Scientist: Our starting design is a 76-residue minibinder against a mannose-6-phosphate isomerase-like cupin protein from Actinomycetota.

The target: MDGVIAAPEVFRVLFENDRVRVVEVHIEAGQRVAEHTHRRPSVVVVEQPARLRYHADVHFAGDVEPVAMAGDHSVGDSPGEAVAGLLWSDPVGPHVVENVDDHAFHAVRIELKDVPGETARRHEAEV

The starting binder: RRPAREETDRELAEIAEALAEFLTRLARRNGYTFEATRRVDDETAELIFTFSRGDRELEFILEFDGDEVSVRFRVR

A model of the two together, with the target as the first chain:
Amino acid sequence: MDGVIAAPEVFRVLFENDRVRVVEVHIEAGQRVAEHTHRRPSVVVVEQPARLRYHADVHFAGDVEPVAMAGDHSVGDSPGEAVAGLLWSDPVGPHVVENVDDHAFHAVRIELKDVPGETARRHEAEV
Amino acid sequence: RRPAREETDRELAEIAEALAEFLTRLARRNGYTFEATRRVDDETAELIFTFSRGDRELEFILEFDGDEVSVRFRVR
């Protein structure tokens, strides 16, 4: 289920056209986000980083993609980066996210609707 | 031709406006100045977000080529 549908209190659409969907992400301290997916590749712009615990219990018995955002390198932040919080996200299967930090996580996902797969990802590697 | 270019530029401006407050806050929180630039020609259109601090510059670029969208990051 798309995140905007599964957890509308967390994911709010700011703008959408034929090319992109811009989704604001706001996860309160201690909030657990209902199981959801992100079906499109995205650029994640993190304004307020936080420790996020990723829970995946569909199709995988073990760890899936790390939940690390720009907030912590076990889960995020890297000192000395040009702009913290600019991350590439591949599409993500069903997962639950929990903010295990003591402050809110606040970000924007820029979902790309007609991405030529590997080409867009290649450009990101130059950072 | 020209109407298509103007429509494309207007589309890029809408995206930039939708992100403006958020990207401005991100830049300010990290001590950066922020600028958005649009370039549109016959074949491609680019929306460029530039973050600058001292001797650092990061560009975050959305490229639109026909129906395709791609992303590029550049650090100097």

How does it sit?

Colleague: Its first helix and its sheet lie against the target's strands. Binder I15, L19, F22 and L23 cover target F15, V20, I110, V108 and V45, while binder E11 forms a salt bridge with target R19. All structures and outcomes here are computed, not measured. Mutations carry into the working design only when a variant is predicted to improve on it.

Scientist: Take A to Y at position 18 and L to W at 23, in the helix, with F to Q at 64, in the sheet. The originals touch target F15, V45 and R19, respectively. Stronger or weaker?

Colleague: Much weaker, by prediction, with no reliable placement. The larger rings may crowd the helix face.

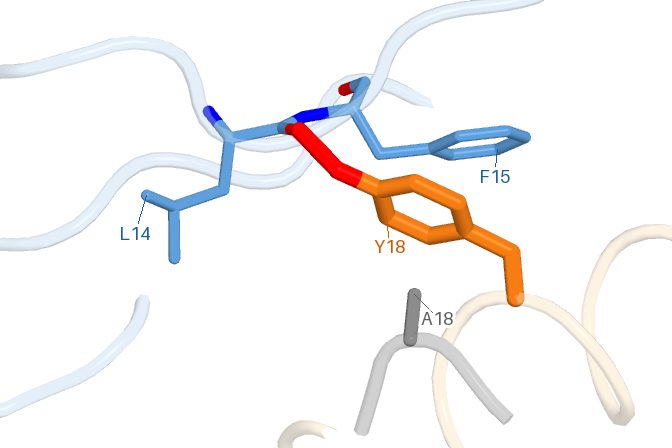
A to Y at binder position 18 beside target L14 and F15, with old side chain gray, new orange and target residues blue. Dashes in these pictures mark polar contacts in a single prediction; the text goes by what most predictions agree on, which may be fewer bonds.

Scientist: Compare E to A at 14 plus R to Y at 25 with the working design. Helix residue E14 touches target F15, and R25 grazes E47 and H106. Which binds more tightly?

Colleague: The working design, by a wide predicted margin. The variant finds no convincing pose, and those modest contacts don't explain why.

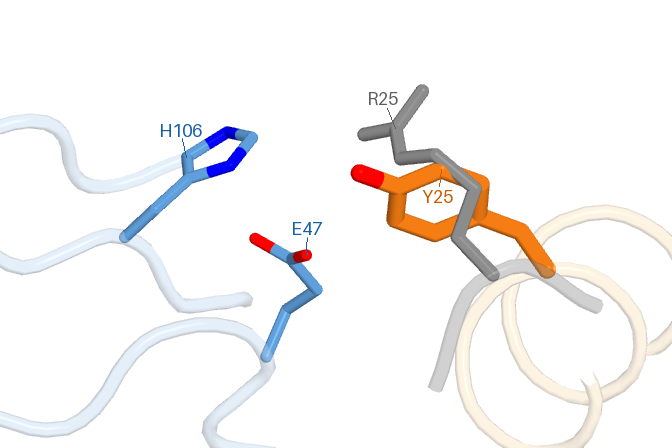
R to Y at 25 near target E47 and H106, with the variant overlaid on the earlier pose.

Scientist: Do L to F at 26 and V to D at 69 leave affinity intact? L26 meets target V83; V69, on the last strand, meets R19, L112 and D114.

Colleague: Predicted affinity actually rises, so both carry forward. F26 reaches target V45, V46, G85 and L86, while D69 keeps the backbone hydrogen bond to D114 despite their like charges. The ring's broader hydrophobic coverage is the likelier contributor.

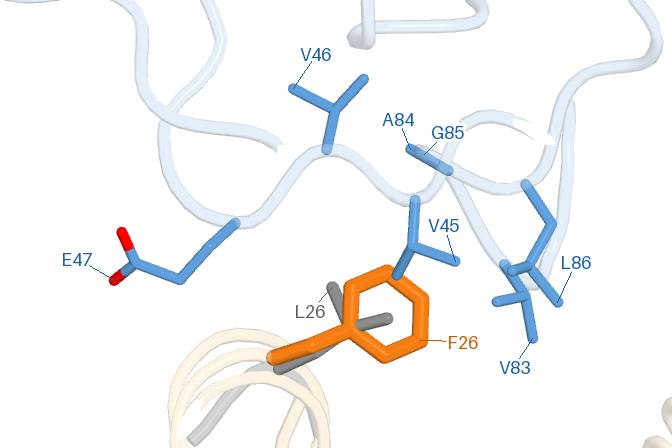
L to F at 26 among target V45, V46, V83, G85 and L86.

Scientist: What happens with R to T at 56 and F to L at 64? In the sheet, R56 brushes target A82, and F64 rests on R19 and V20.

Colleague: Binding likely goes down. T56 has no lasting contact and L64 keeps only R19, perhaps covering less surface with nothing in return.

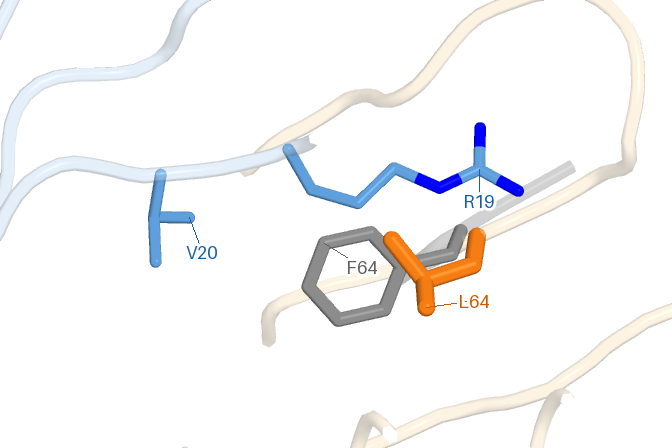
F to L at 64 beside target R19 and V20.

Scientist: I can only afford improvements. Does F to H at 26 with R to N at 74 qualify? F26 covers the target's V45 patch, and strand residue R74 pairs with E126.

Colleague: It doesn't; predicted binding is flat. H26 keeps V45 and hydrogen-bonds to the A84 backbone, while N74 lets go. A polar ring seems acceptable, and that salt bridge dispensable.

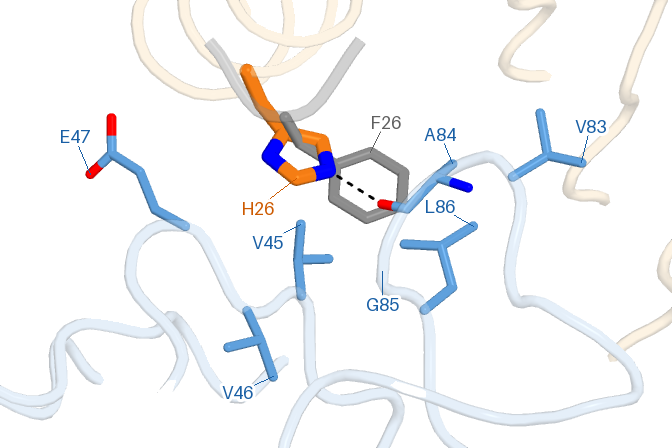
F to H at 26 near target V45 and A84.

Scientist: Is R to Y at 53 with D to Q at 69 predicted to bind more strongly? Strand residue R53 has no steady partner; D69 lies against target D114.

Colleague: No, it appears comparable. Y53 stays unengaged, and Q69 touches L112, D114 and V115. The like-charge pairing apparently costs little.

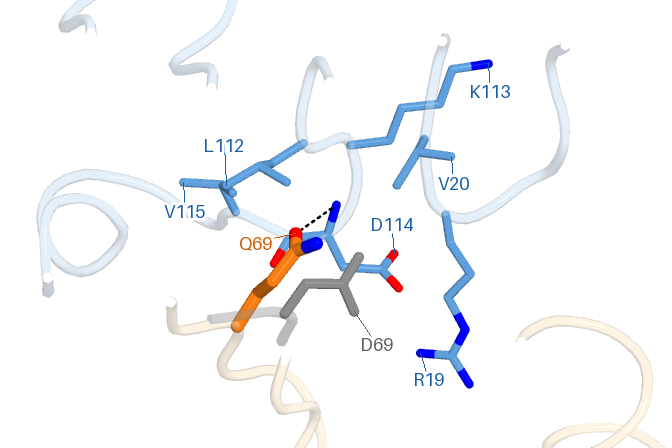
D to Q at 69 near target L112, D114 and V115.

Scientist: Consider R to F at 29, L to S at 58 and R to K at 76. R29 contacts target E47's backbone and Q48, strand residue L58 meets V83 and L86, and R76 is free. Stronger or weaker?

Colleague: Neither; it's modelled as about on par. F29 leans on E47, S58 skims A82 and V83, and K76 remains free. These positions seem tolerant.

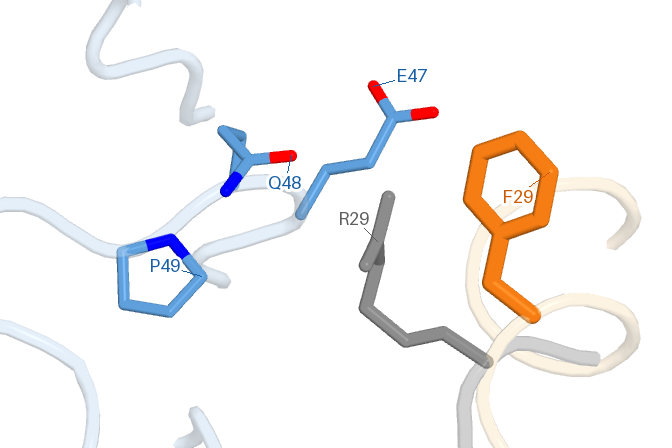
R to F at 29 beside target E47 and Q48.

Scientist: Now I to L at 15 and F to A at 73. I15 touches target F15 and V20; F73 touches V43 and L86 and makes a backbone bond to E124. Which design binds more tightly?

Colleague: The variant, by prediction, and it becomes the working design. L15 keeps both partners. The binder shifts, bringing A73 to target L112, F60 to V45, and R56 into a salt bridge with D77. Removing the ring may let the sheet settle differently, though neither mutation is isolated.

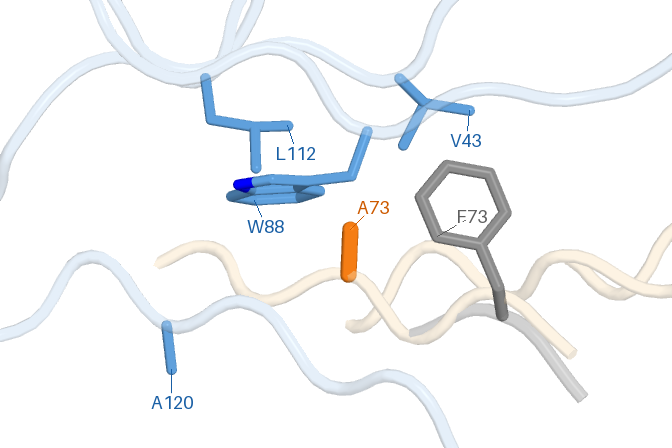
F to A at 73 near target V43, W88 and L112, with the old binder overlaid on the new pose.

Scientist: Does affinity survive E to Q at 11, E to R at 57 and V to I at 71? E11 pairs with target R19. In the sheet, E57 grazes E126, and V71 touches R19 and L112.

Colleague: No, predicted affinity drops. Q11 hydrogen-bonds to D18 instead, R57 has no steady partner, and I71 retains only L112. Losing the charge opposite R19 may matter.

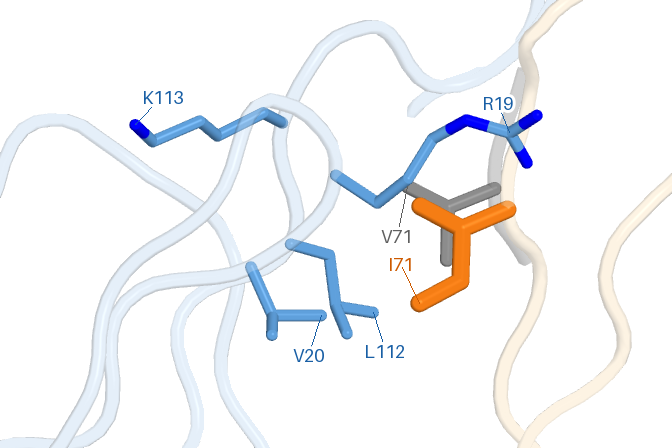
V to I at 71 near target R19 and L112.

Scientist: What about F to Y at 26 with E to Q at 57? F26 spans target V45 to E47, plus A84 and G85; E57 only brushes E126.

Colleague: Binding likely stays put. Y26 keeps much of that patch and hydrogen-bonds to the A84 backbone, so another ring seems to serve. Q57 disengages. The E11 salt bridge also disappears, so it isn't always essential.

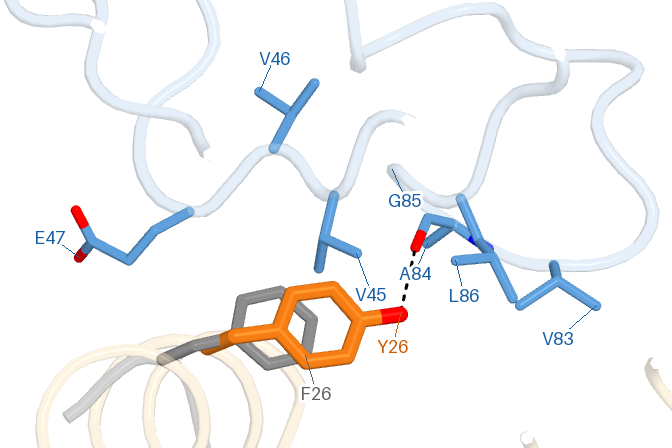
F to Y at 26 among target V45, V46, E47 and A84.

Scientist: Would L to K at 15, N to D at 30 and R to E at 72 earn a place? L15 covers target F15 and V20, helix residue N30 grazes E47 and A84, and strand residue R72 pairs with E118 near R122.

Colleague: No, predicted binding falls sharply, and no trustworthy pose emerges. Plausibly the lysine suits its hydrophobic site poorly, and the new acids repel target glutamates.

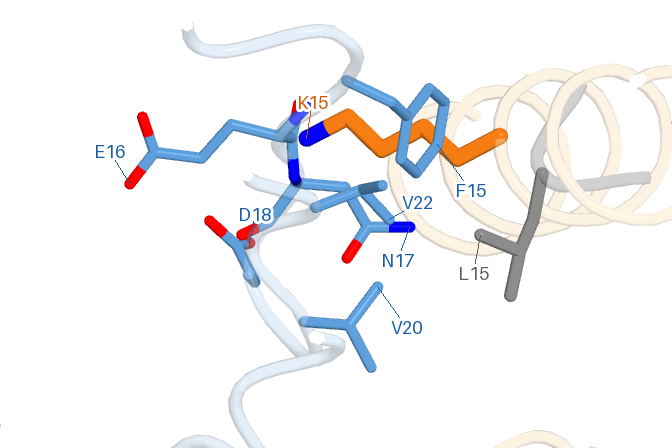
L to K at 15 near target F15 and V20, with the variant overlaid on the earlier pose.

Scientist: Are E to Q at 11, F to L at 26 and E to L at 57 predicted to strengthen binding? The originals meet target R19, the V45 patch and, faintly, E126.

Colleague: No, it appears far weaker. Q11 just skims F15 and N17, and L57 has no lasting contact. L26 touches V45, V83, G85 and L86 but loses V46, E47 and A84. Giving up both charge and ring may compound the damage.

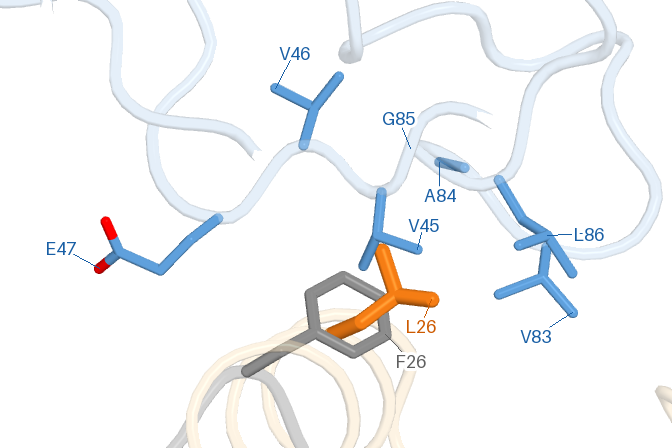
F to L at 26 among target V45, V83, G85 and L86.

Scientist: Take L to M at 23, R to T at 56 and R to K at 76. L23 touches target V45, and the arginines now pair with D77 and E124. Stronger or weaker?

Colleague: Predicted weaker. M23 keeps V45, but T56 disengages and K76 only grazes E126. Losing both salt bridges together could be responsible.

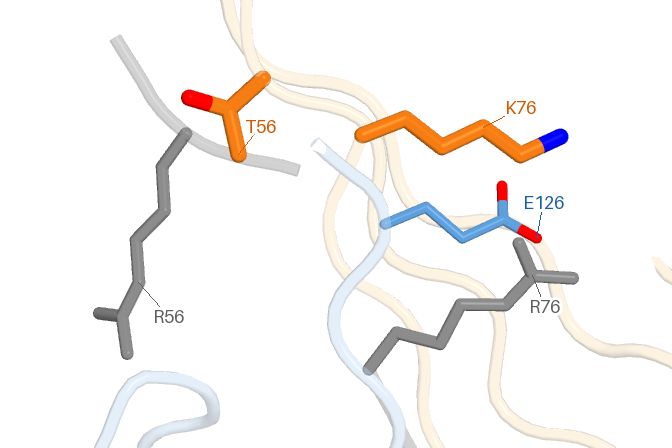
R to K at 76 and R to T at 56, with target E126 and the old binder overlaid on the new pose.

Scientist: With R to H at 25 and D to Y at 65, which design binds more tightly? R25 bridges target E24 and E47; D65, in the sheet, makes a backbone hydrogen bond to R19.

Colleague: The working design is expected to. H25 hydrogen-bonds to E47 without either salt bridge, and Y65 hardly reaches R19. That acidic pair probably prefers a positive partner.

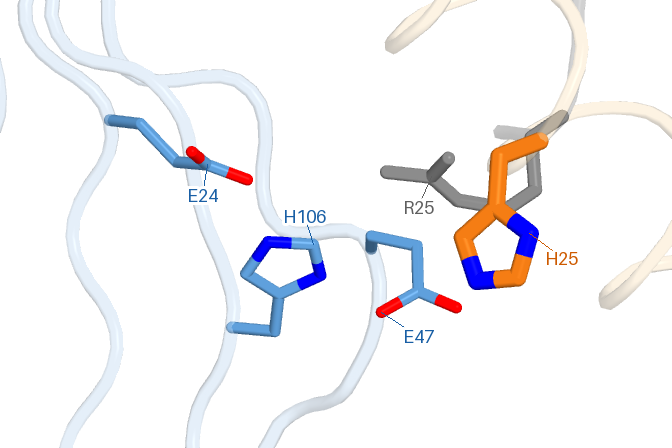
R to H at 25 beside target E24, E47 and H106.

Scientist: Do E to D at 11 and A to I at 73 preserve affinity? E11 pairs with target R19, and A73 touches L112.

Colleague: No, modelled affinity drops. The pose moves, with D11 only brushing F15 and N17, and I73 brushing V83 and L86. Aspartate may be too short, and isoleucine too bulky.

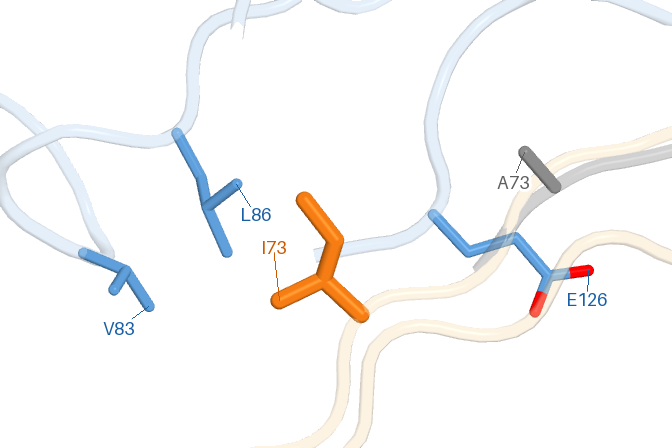
A to I at 73 with target V83 and L86, and the old binder overlaid on the new pose.

Scientist: What happens with E to K at 11, R to L at 56 and V to A at 71? They start against target R19, D77, and R19 plus L112, respectively.

Colleague: Binding likely falls steeply. K11 pairs with D18 instead, L56 skims E81, and A71 keeps only L112. Weakening the hold around R19 from both helix and sheet may contribute.

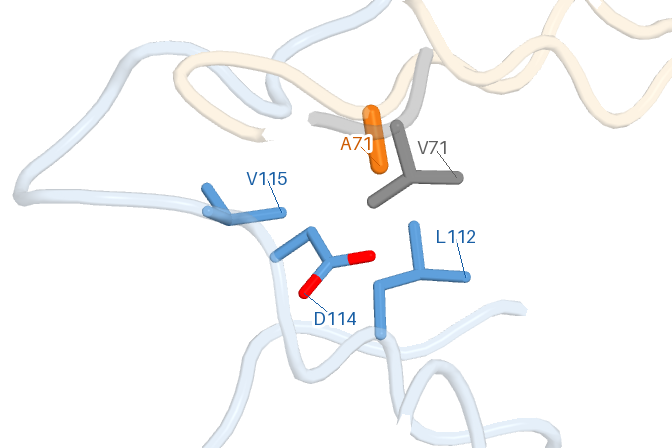
V to A at 71 near target L112, D114 and V115, with the old binder overlaid on the new pose.

Scientist: Are E to Q at 14, F to E at 64 and V to I at 71 worth the budget? E14 touches target F15, F64 touches R19 and V20, and V71 touches R19 and L112.

Colleague: Yes, predicted binding goes up, and all three carry forward. Q14 keeps F15, I71 lies against R19, and E64 adds a salt bridge to R19. That charge match is a plausible cause, though not isolated. The bridge from R56 to D77 is lost, so it seems optional.

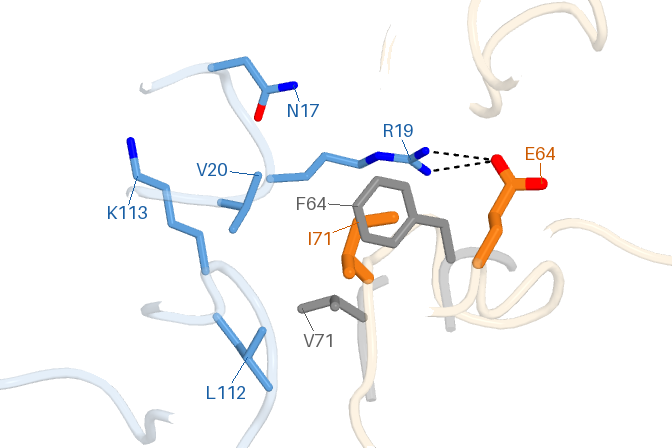
V to I at 71 and F to E at 64 near target R19, V20 and L112.

Scientist: Which design comes out best overall?

Colleague: That one, with a confidently modelled interface and predicted binding far stronger than the start's. It carries L26F, V69D, I15L, F73A, E14Q, F64E and V71I.

Its sequence: RRPAREETDRELAQLAEALAEFLTRFARRNGYTFEATRRVDDETAELIFTFSRGDRELEFILEEDGDEDSIRARVR

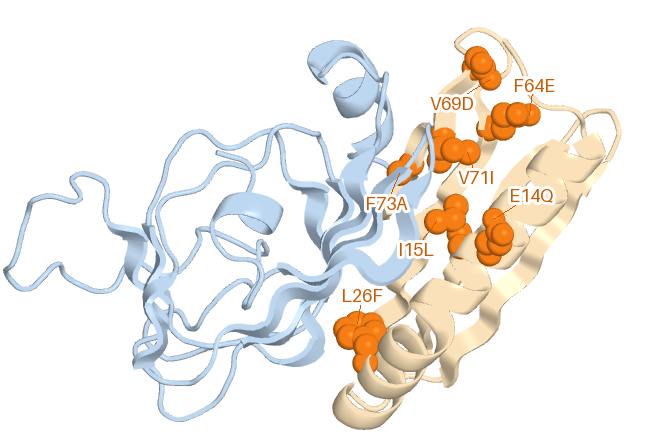
The final complex, with the target pale blue, the binder pale orange and side chains changed from the start as orange spheres.

Scientist: So what does this target want?

Colleague: The predictions favor a hydrophobic helix face, with binder L15, L19, F22 and L23 over target F15, V20, V108, I110 and V45, backed by F60 in the sheet. Position 26 suits a ring, whether F, Y or H, and 73 appears to suit a small residue. Around the edges they favor complementary charges: binder E11, E64 and D69 around target R19, and binder R25 facing E24 and E47.

They argue against replacing E11 or R25, a charge at 15, bulky rings at 18 and 23, and leucine at 26. Since the mutations come in groups, each single-position preference remains an inference.